A nanobody against a HalOD1 output domain

The surface this nanobody covers is built largely from strands of the target, a HalOD1 output domain-containing protein from Haloarculaceae. Phenylalanines give the patch a hydrophobic core, with acidic and small polar side chains around them. However plausible they seem, the structures and binding effects described here are all computed, not measured.

Here is the target: MEHPKTLATSAEFVESVSPLEFDTESESFRATYHSGHDSTSLAVIAVVATALDREPQNLTPLQSVIEVDALDILMGSSTGPSNCDRISFAYHGFELTVTNEGVIKATSSRE

And here is the starting nanobody: DVQLVESGGGLVQPGGSLRLSCAASESTFSGYIMAWYRQGPGEQRELVAVILGNRNTFYADSVKGRFTISRDNAKNMVYLLMSNLRPEDTAVYYCNRLWGGPWGQGTQVTVSS

Computed backbone of the complex, before any changes:
Amino acid sequence: MEHPKTLATSAEFVESVSPLEFDTESESFRATYHSGHDSTSLAVIAVVATALDREPQNLTPLQSVIEVDALDILMGSSTGPSNCDRISFAYHGFELTVTNEGVIKATSSRE
Amino acid sequence: DVQLVESGGGLVQPGGSLRLSCAASESTFSGYIMAWYRQGPGEQRELVAVILGNRNTFYADSVKGRFTISRDNAKNMVYLLMSNLRPEDTAVYYCNRLWGGPWGQGTQVTVSS
Repeated sequence: MEHPKTLATSAEFVESVSPLEFDTESESFRATYHSGHDSTSLAVIAVVATALDREPQNLTPLQSVIEVDALDILMGSSTGPSNCDRISFAYHGFELTVTNEGVIKATSSRE
Repeated sequence: DVQLVESGGGLVQPGGSLRLSCAASESTFSGYIMAWYRQGPGEQRELVAVILGNRNTFYADSVKGRFTISRDNAKNMVYLLMSNLRPEDTAVYYCNRLWGGPWGQGTQVTVSS
């Protein structure tokens, strides 16, 4: 059994997600990913896991807070069925904003 | 919910150094993103440094290269080492969770000749 090779999925998951940056003026985290290559939902999970220093599998399932298939379709293709410029939602205490240009921004969520 | 106590401020000449300390009163420290803020005379509070649980750090441009944030999770401490201090660094310095509140009393840093 090669359990470490299931981590190869994590390697795909990380390939295009940029190092996490932080803007002190807006108090927000920012990362980019290749939206035509990587799924938006996986990129969101990577950003949140990094910011919280947690394993992705230890996060609340993203599908419990948003329709992940819809998110991936809306943000993952310039030829998608939507002209949505950005989507915002709360996850793990962050207010996440994802743009159709592959930018993920995380700020304080109201709770 | 965590009570935070800042210390280590004082009067220092330009070019001098200080190390600020932040003690948390509760044991939940290690799971939080911690930050130092400052508020100068007549100014709004501004974020100066951030440290993640994985110890990655971020700095405001005005302090980059001069300030160093660090943490000791075993002791529930956050530190801010300030070097090459300038008069514009004069402020009350506050420690908090990123996006947290309420604020403590802070610790005064005064840089003057």

We number straight along each chain, without an antibody numbering scheme. At the start, target F22 meets binder L47, V50, F58 and L98, while target F29 meets binder I33, L52, L98 and W99. Binder Y37 and W99 form hydrogen bonds with target E27. Both chains happen to have an F29 and an L52, so keep an eye on which is meant.

Each step mutates the baseline, the best design so far, and is judged against it. A mutation is carried forward only when its design becomes the new baseline.

1. We begin in CDR2 with F58->L/Y59->R. Binder F58 lies against target L20, E21 and F22, while Y59 only grazes target T24. Predicted binding is sharply reduced, and the baseline stays. The model cannot place this variant with confidence, so there are no new contacts to read. Losing an aromatic ring beside target F22 is a plausible cause, but this step cannot separate the two mutations.

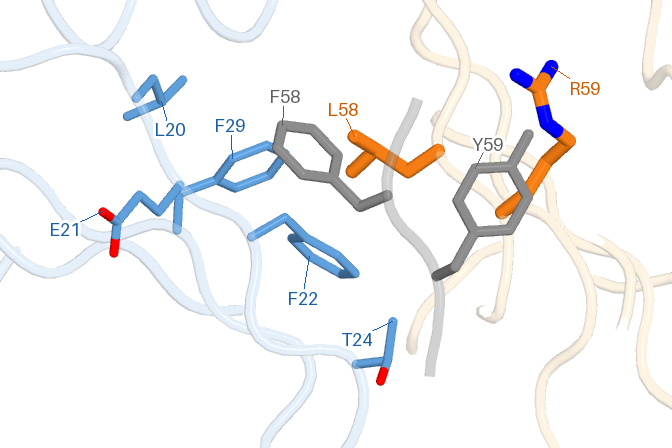
F58->L/Y59->R is shown with old side chains in gray, new ones in orange, and target L20, E21, F22, T24 and F29 in blue. Here and below, any dashes link polar atoms that lie close in one sampled model; only those that persist from model to model count as bonds in the text.

2. G53->F puts a large ring on a CDR2 glycine that just brushes target D53. The variant is less likely to bind, by the model, and is set aside. The phenylalanine does rest against target D53, but a hydrophobic ring is a poor partner for a carboxylate, and it may shield the charge from water with little in return.

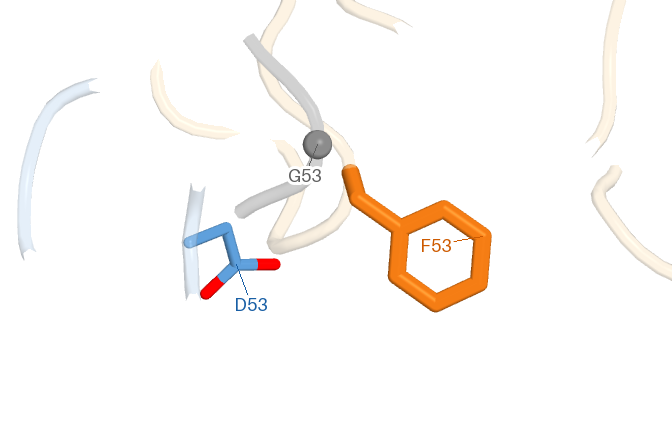
Binder G53->F is shown with target D53.

3. G53->S gives the same glycine, with its faint touch on target D53, a small polar side chain. Predicted binding is essentially unchanged, so glycine stays. Serine makes fuller contact with the aspartate, which suggests that simply touching this residue more is worth little.

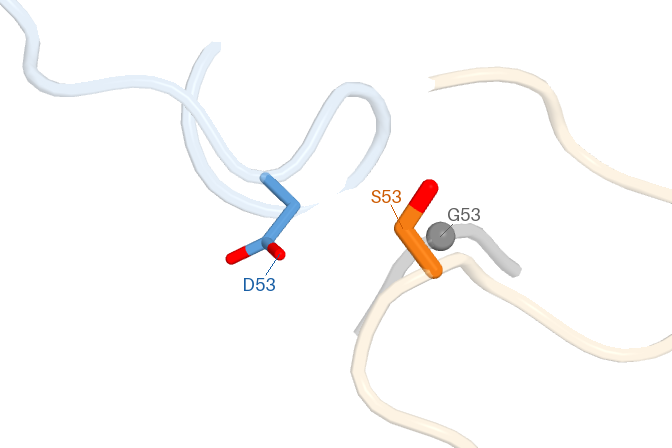
Binder G53->S appears beside target D53.

4. Y59->I exchanges a tyrosine at the fringe of target T24 for a branched aliphatic residue. Predicted affinity is about the same, and the baseline holds. Isoleucine skims target T24 just as lightly, so the tyrosine's ring and hydroxyl appear to contribute little to the interface.

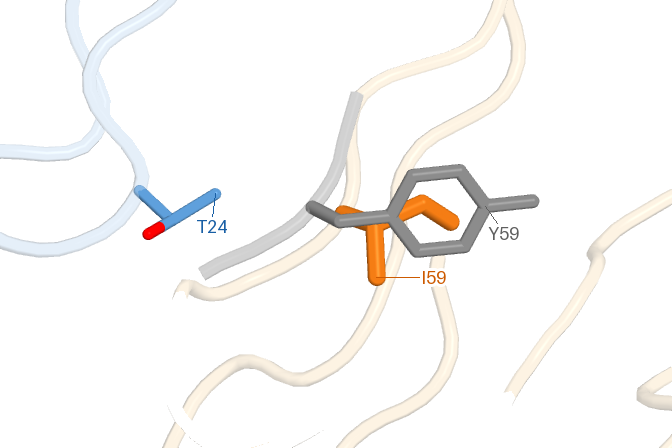
Binder Y59->I is drawn with target T24.

5. N54->S shortens a CDR2 side chain that leans on target D53. By the model, the variant is about as likely to bind as the baseline, and it is not kept. S54 forms a backbone hydrogen bond with target D53, which may merely make up for the contact that asparagine supplies.

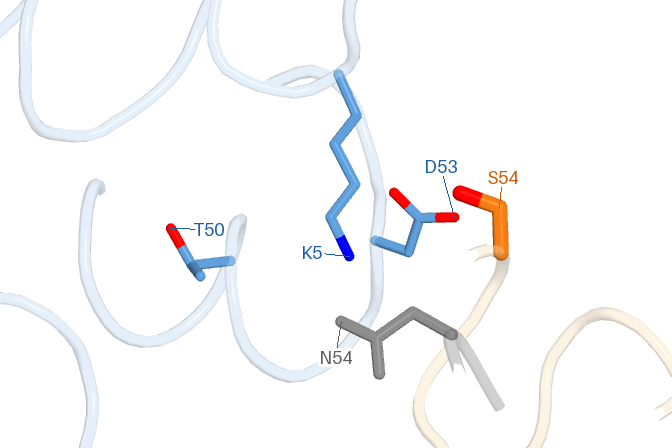
Binder N54->S is shown with target K5, T50 and D53.

6. N54->Y replaces that asparagine, next to target D53, with something much larger. Predicted binding shows no real change, and asparagine remains. The tyrosine lies against target D53 and also makes a backbone hydrogen bond to it. Since both small and large residues are tolerated, this position probably has room to spare.

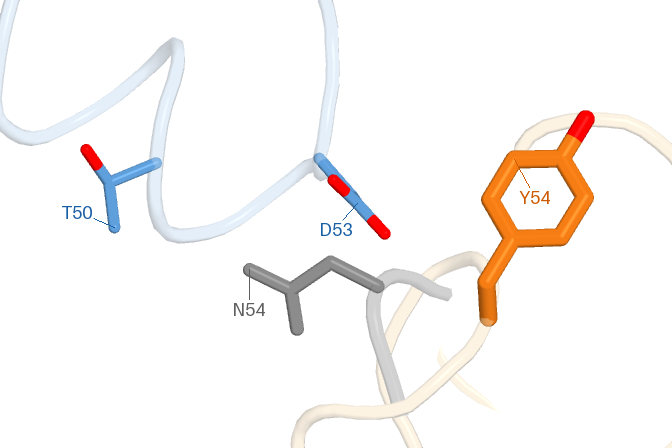
Binder N54->Y appears with target T50 and D53.

7. I33->V/L98->V trims two hydrophobic side chains. I33, in CDR1, contacts target F29, and L98, in CDR3, contacts target F22 and F29. Predicted affinity is far lower, no reliable bound arrangement emerges, and both mutations are dropped. Each removes only one carbon, though leucine to valine also moves the branch point. The fit around the target's rings seems to be tight, but we cannot say which mutation matters more.

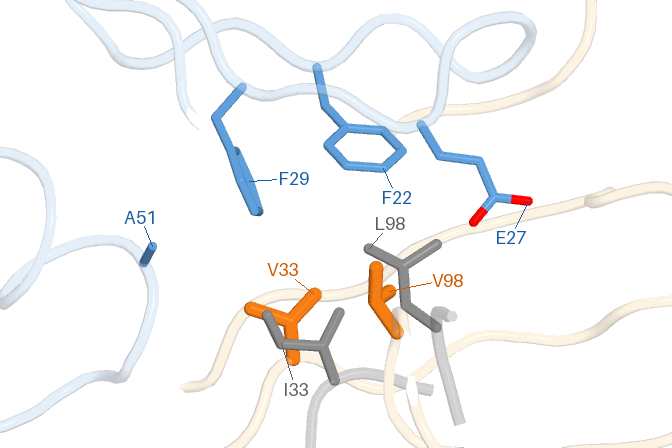
Binder I33->V/L98->V is shown with target F22, E27, F29 and A51.

8. G53->P swaps the most flexible residue for the most constrained, where the binder glances off target D53. Predicted binding is improved, and this design becomes the baseline. The proline settles against target L52, so the position now has a hydrophobic partner. Its compact ring probably suits that leucine, and it may also hold CDR2 in a useful shape.

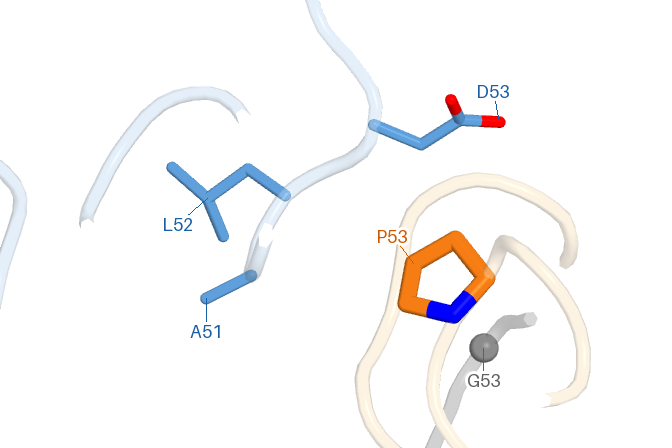
Binder G53->P is drawn with target A51, L52 and D53.

9. F29->I concerns the binder's own F29, in CDR1, which has no lasting contact with the target. Predicted affinity stays about level, and the mutation is not carried forward. Isoleucine makes no lasting contact either, as we might expect for a position outside the interface.

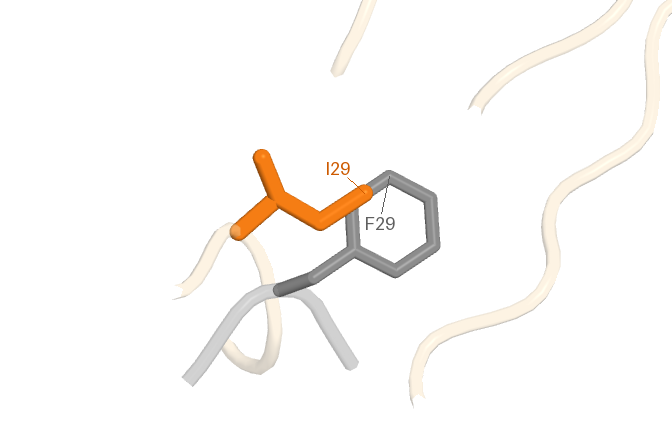
Binder F29->I is shown with no target residue close enough to draw.

10. L52->A cuts the binder's L52, a CDR2 residue that sits against target F29, down to a methyl group. The variant is much less likely to bind, by the model, and leucine stays. The model finds no convincing way to seat it on the target. Alanine presumably cannot reach the phenylalanine and leaves a gap in the hydrophobic core of the interface.

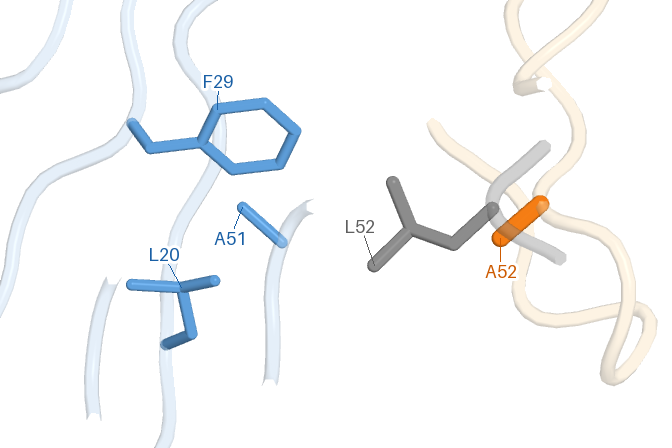
Binder L52->A appears with target L20, F29 and A51.

11. F58->W/Y59->N enlarges the ring that meets target L20, E21 and F22, and shrinks its neighbor at the edge of target T24. Predicted binding is greatly reduced, so the baseline stands. The position of the binder is too uncertain to give contacts. Tryptophan may be too bulky for the space that phenylalanine fills, although the asparagine could share the blame.

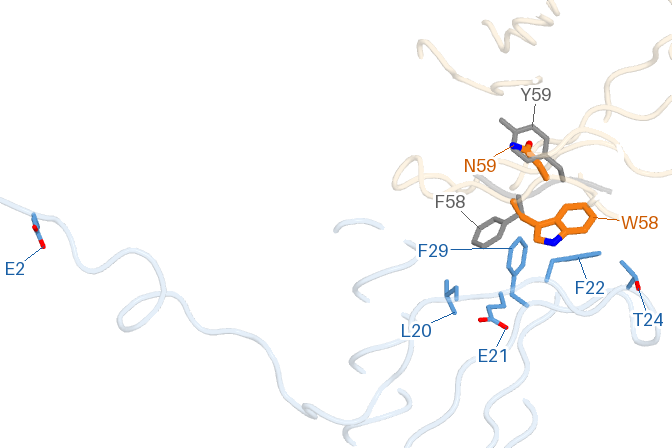
Binder F58->W/Y59->N is shown with target residues including L20, E21, F22 and T24.

12. F58->L now comes alone, changing the contact with target L20, E21 and F22 while binder Y59 stays in place. Predicted affinity is much lower, again without a trustworthy complex, and we keep phenylalanine. This mutation is enough for a large loss by itself, so it could well account for step 1. Leucine is hydrophobic too, which suggests that the size and flat face of the ring are what count.

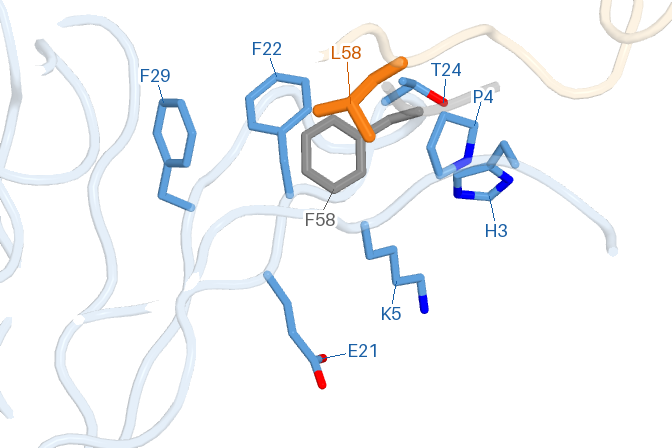
Binder F58->L is drawn with target residues including E21, F22, T24 and F29.

13. N54->S returns, this time next to binder P53, with the asparagine still resting on target D53. Predicted affinity is higher, and S54 joins the baseline. Serine rests on the same aspartate, so the contacts do not explain the gain. Perhaps a loop stiffened by proline accommodates the smaller residue better. Compare step 5: a mutation that is neutral in one background can help in another.

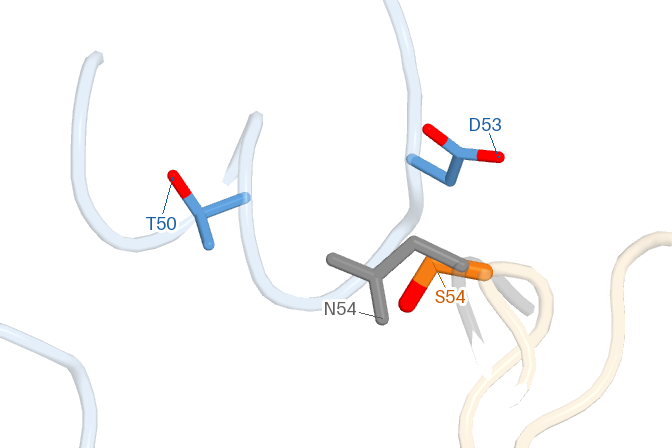
Binder N54->S appears with target T50 and D53.

14. L98->K puts a positive charge in place of the CDR3 leucine that bridges target F22 and F29. By the model, this design is far less likely to bind, and it is discarded. No dependable placement is found. Target E27 is nearby and might seem an inviting partner, but the likelier effect is that a charge is forced into a hydrophobic spot where it is costly to bury.

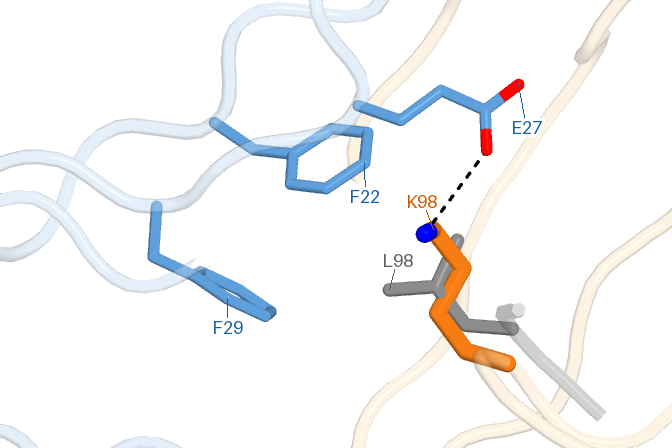
Binder L98->K is shown with target F22, E27 and F29.

15. P53->I replaces the proline lying against target L52 with a branched hydrophobic residue. Predicted binding is reduced, and proline is retained. Isoleucine makes only glancing contact with target L52 and D53. Although larger, it engages the leucine less, which points to shape or backbone restraint as the proline's advantage.

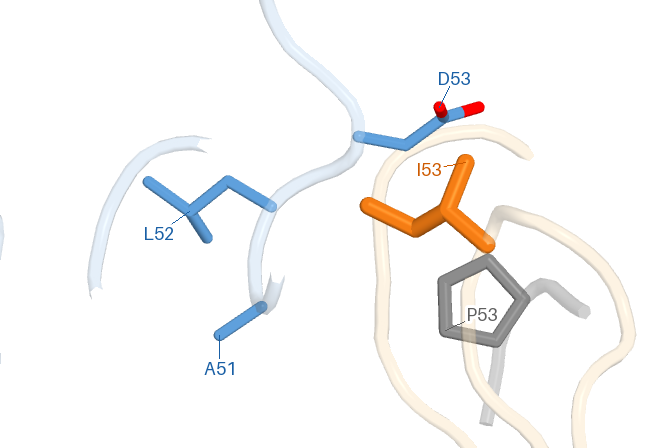
Binder P53->I is drawn with target A51, L52 and D53.

16. P53->L gives the same position, in contact with target L52, a side chain that branches farther from the backbone. Predicted affinity is lower, and the baseline is unchanged. Leucine, too, only skims target L52 and D53. Elsewhere, binder A60 picks up contact with target T24, evidently without making up the difference. Hydrophobicity alone does not seem to replace what proline provides.

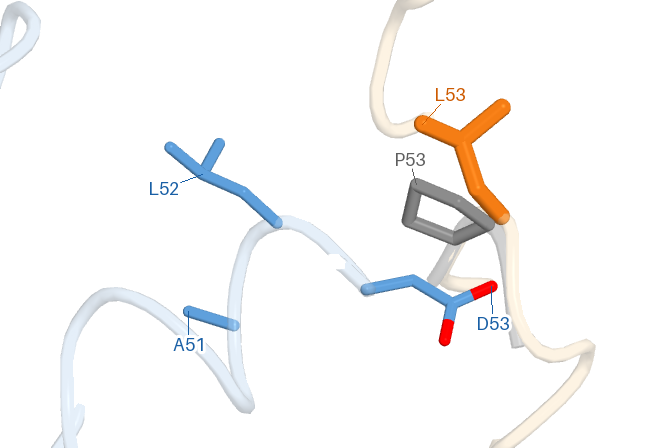
Binder P53->L appears with target A51, L52 and D53.

17. S54->N/W99->F restores asparagine beside target D53 and makes a CDR3 ring smaller. Binder W99 spreads across target E27, F29, F94, T107 and S108, and hydrogen bonds to the backbone of that E27. Predicted binding is strongly reduced, the model settles on no clear complex, and neither mutation is kept. Undoing step 13 should cost something, but the size of the drop suggests that W99->F adds to it. Phenylalanine covers less surface and lacks the indole NH that can donate a hydrogen bond.

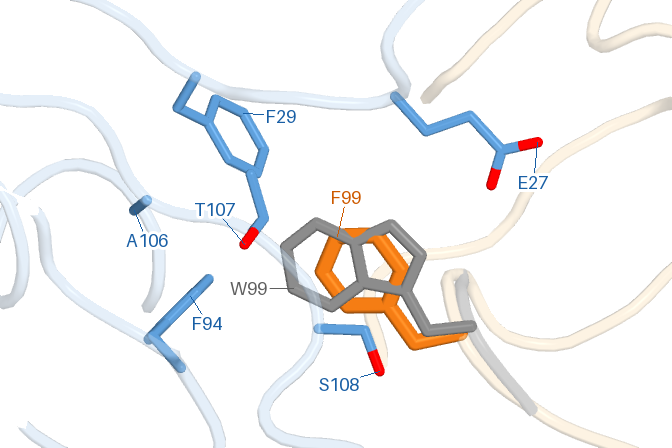
Binder W99->F is shown with target E27, F29, F94, A106, T107 and S108.

18. N56->Y/T57->S changes two CDR2 residues, neither of which has a persistent contact with the target. The variant is more likely to bind, by the model, and both mutations enter the baseline. Y56 reaches target K5 and L7, in a loop near the N-terminus, while S57 lightly touches target K5. A tyrosine ring can lie along a leucine and the aliphatic part of a lysine, so this added surface is a plausible reason. The mutations come together, however, and the credit belongs to the pair.

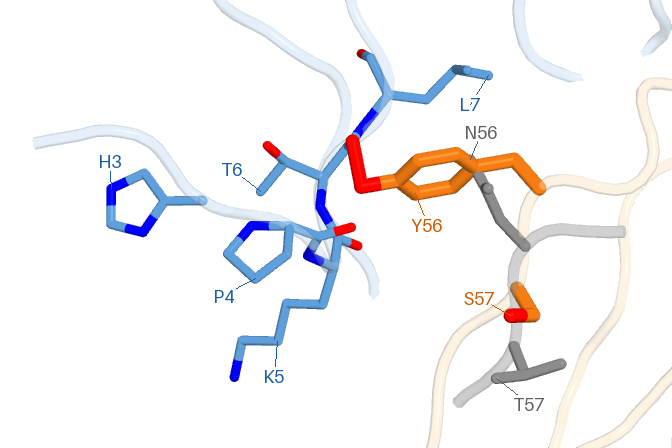
Binder N56->Y/T57->S is drawn with target H3, P4, K5, T6 and L7.

19. P53->I/W99->G alters the contact with target L52 and removes the side chain that spans target E27, F29, F94, T107 and S108. Predicted affinity is far lower, and the baseline stays. Here I53 does sit against target L52, but G99 has only a backbone hydrogen bond to target E27. Binder Y37 gains contact with that glutamate, and binder L98 gains both contact and a backbone hydrogen bond with target S108. These do not appear to replace the indole. P53->I alone costs less in step 15, on an earlier baseline, so losing tryptophan probably explains much of the drop.

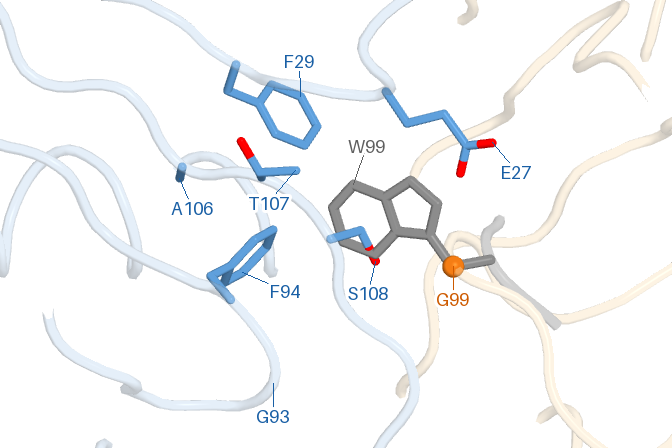
Binder W99->G appears with target residues including E27, F29, F94, T107 and S108.

The best design overall is the one from step 18. It carries G53->P/N54->S/N56->Y/T57->S, all in CDR2. Its predicted binding is greatly improved over the start, and its interface is modelled with confidence.

Here is its sequence: DVQLVESGGGLVQPGGSLRLSCAASESTFSGYIMAWYRQGPGEQRELVAVILPSRYSFYADSVKGRFTISRDNAKNMVYLLMSNLRPEDTAVYYCNRLWGGPWGQGTQVTVSS

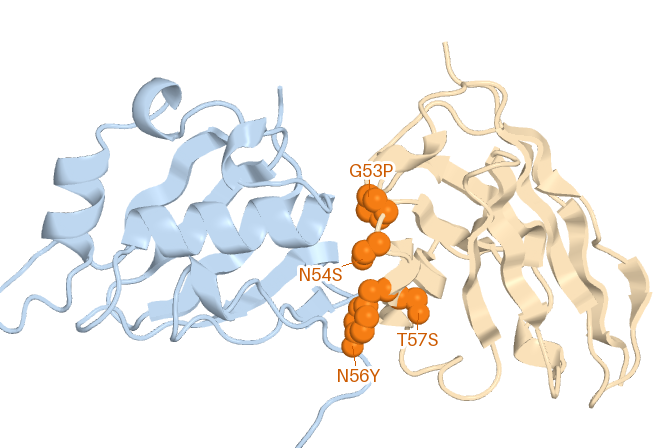
The whole final complex is shown with the target in pale blue, the binder in pale orange, and the side chains that differ from the start as orange spheres.

So what does this target want from a binder? Above all, the predictions favor a close hydrophobic fit around target F22 and F29. On the binder, that means phenylalanine at 58 and leucine at 52 and 98, each supported by a single mutation. Tryptophan at 99 and isoleucine at 33 also look worth keeping, though the evidence there comes from paired mutations. Framework residues Y37, L47, V50 and A60 complete the contact with target F22, T24 and E27, but they are never varied.

The predicted gains lie around that core. The model favors proline at binder position 53 against target L52, serine at 54 once that proline is present, and tyrosine at 56 together with serine at 57, extending the interface to target K5 and L7. Binder positions 29 and 59 accept isoleucine with little predicted effect.

The predictions argue against shortening the core side chains, placing a charge between the target's phenylalanines, and putting a bulky hydrophobic residue at binder position 53. They also give no reward for merely adding contact with target D53. The designs they favor leave the core intact and add well-matched contacts at its edge.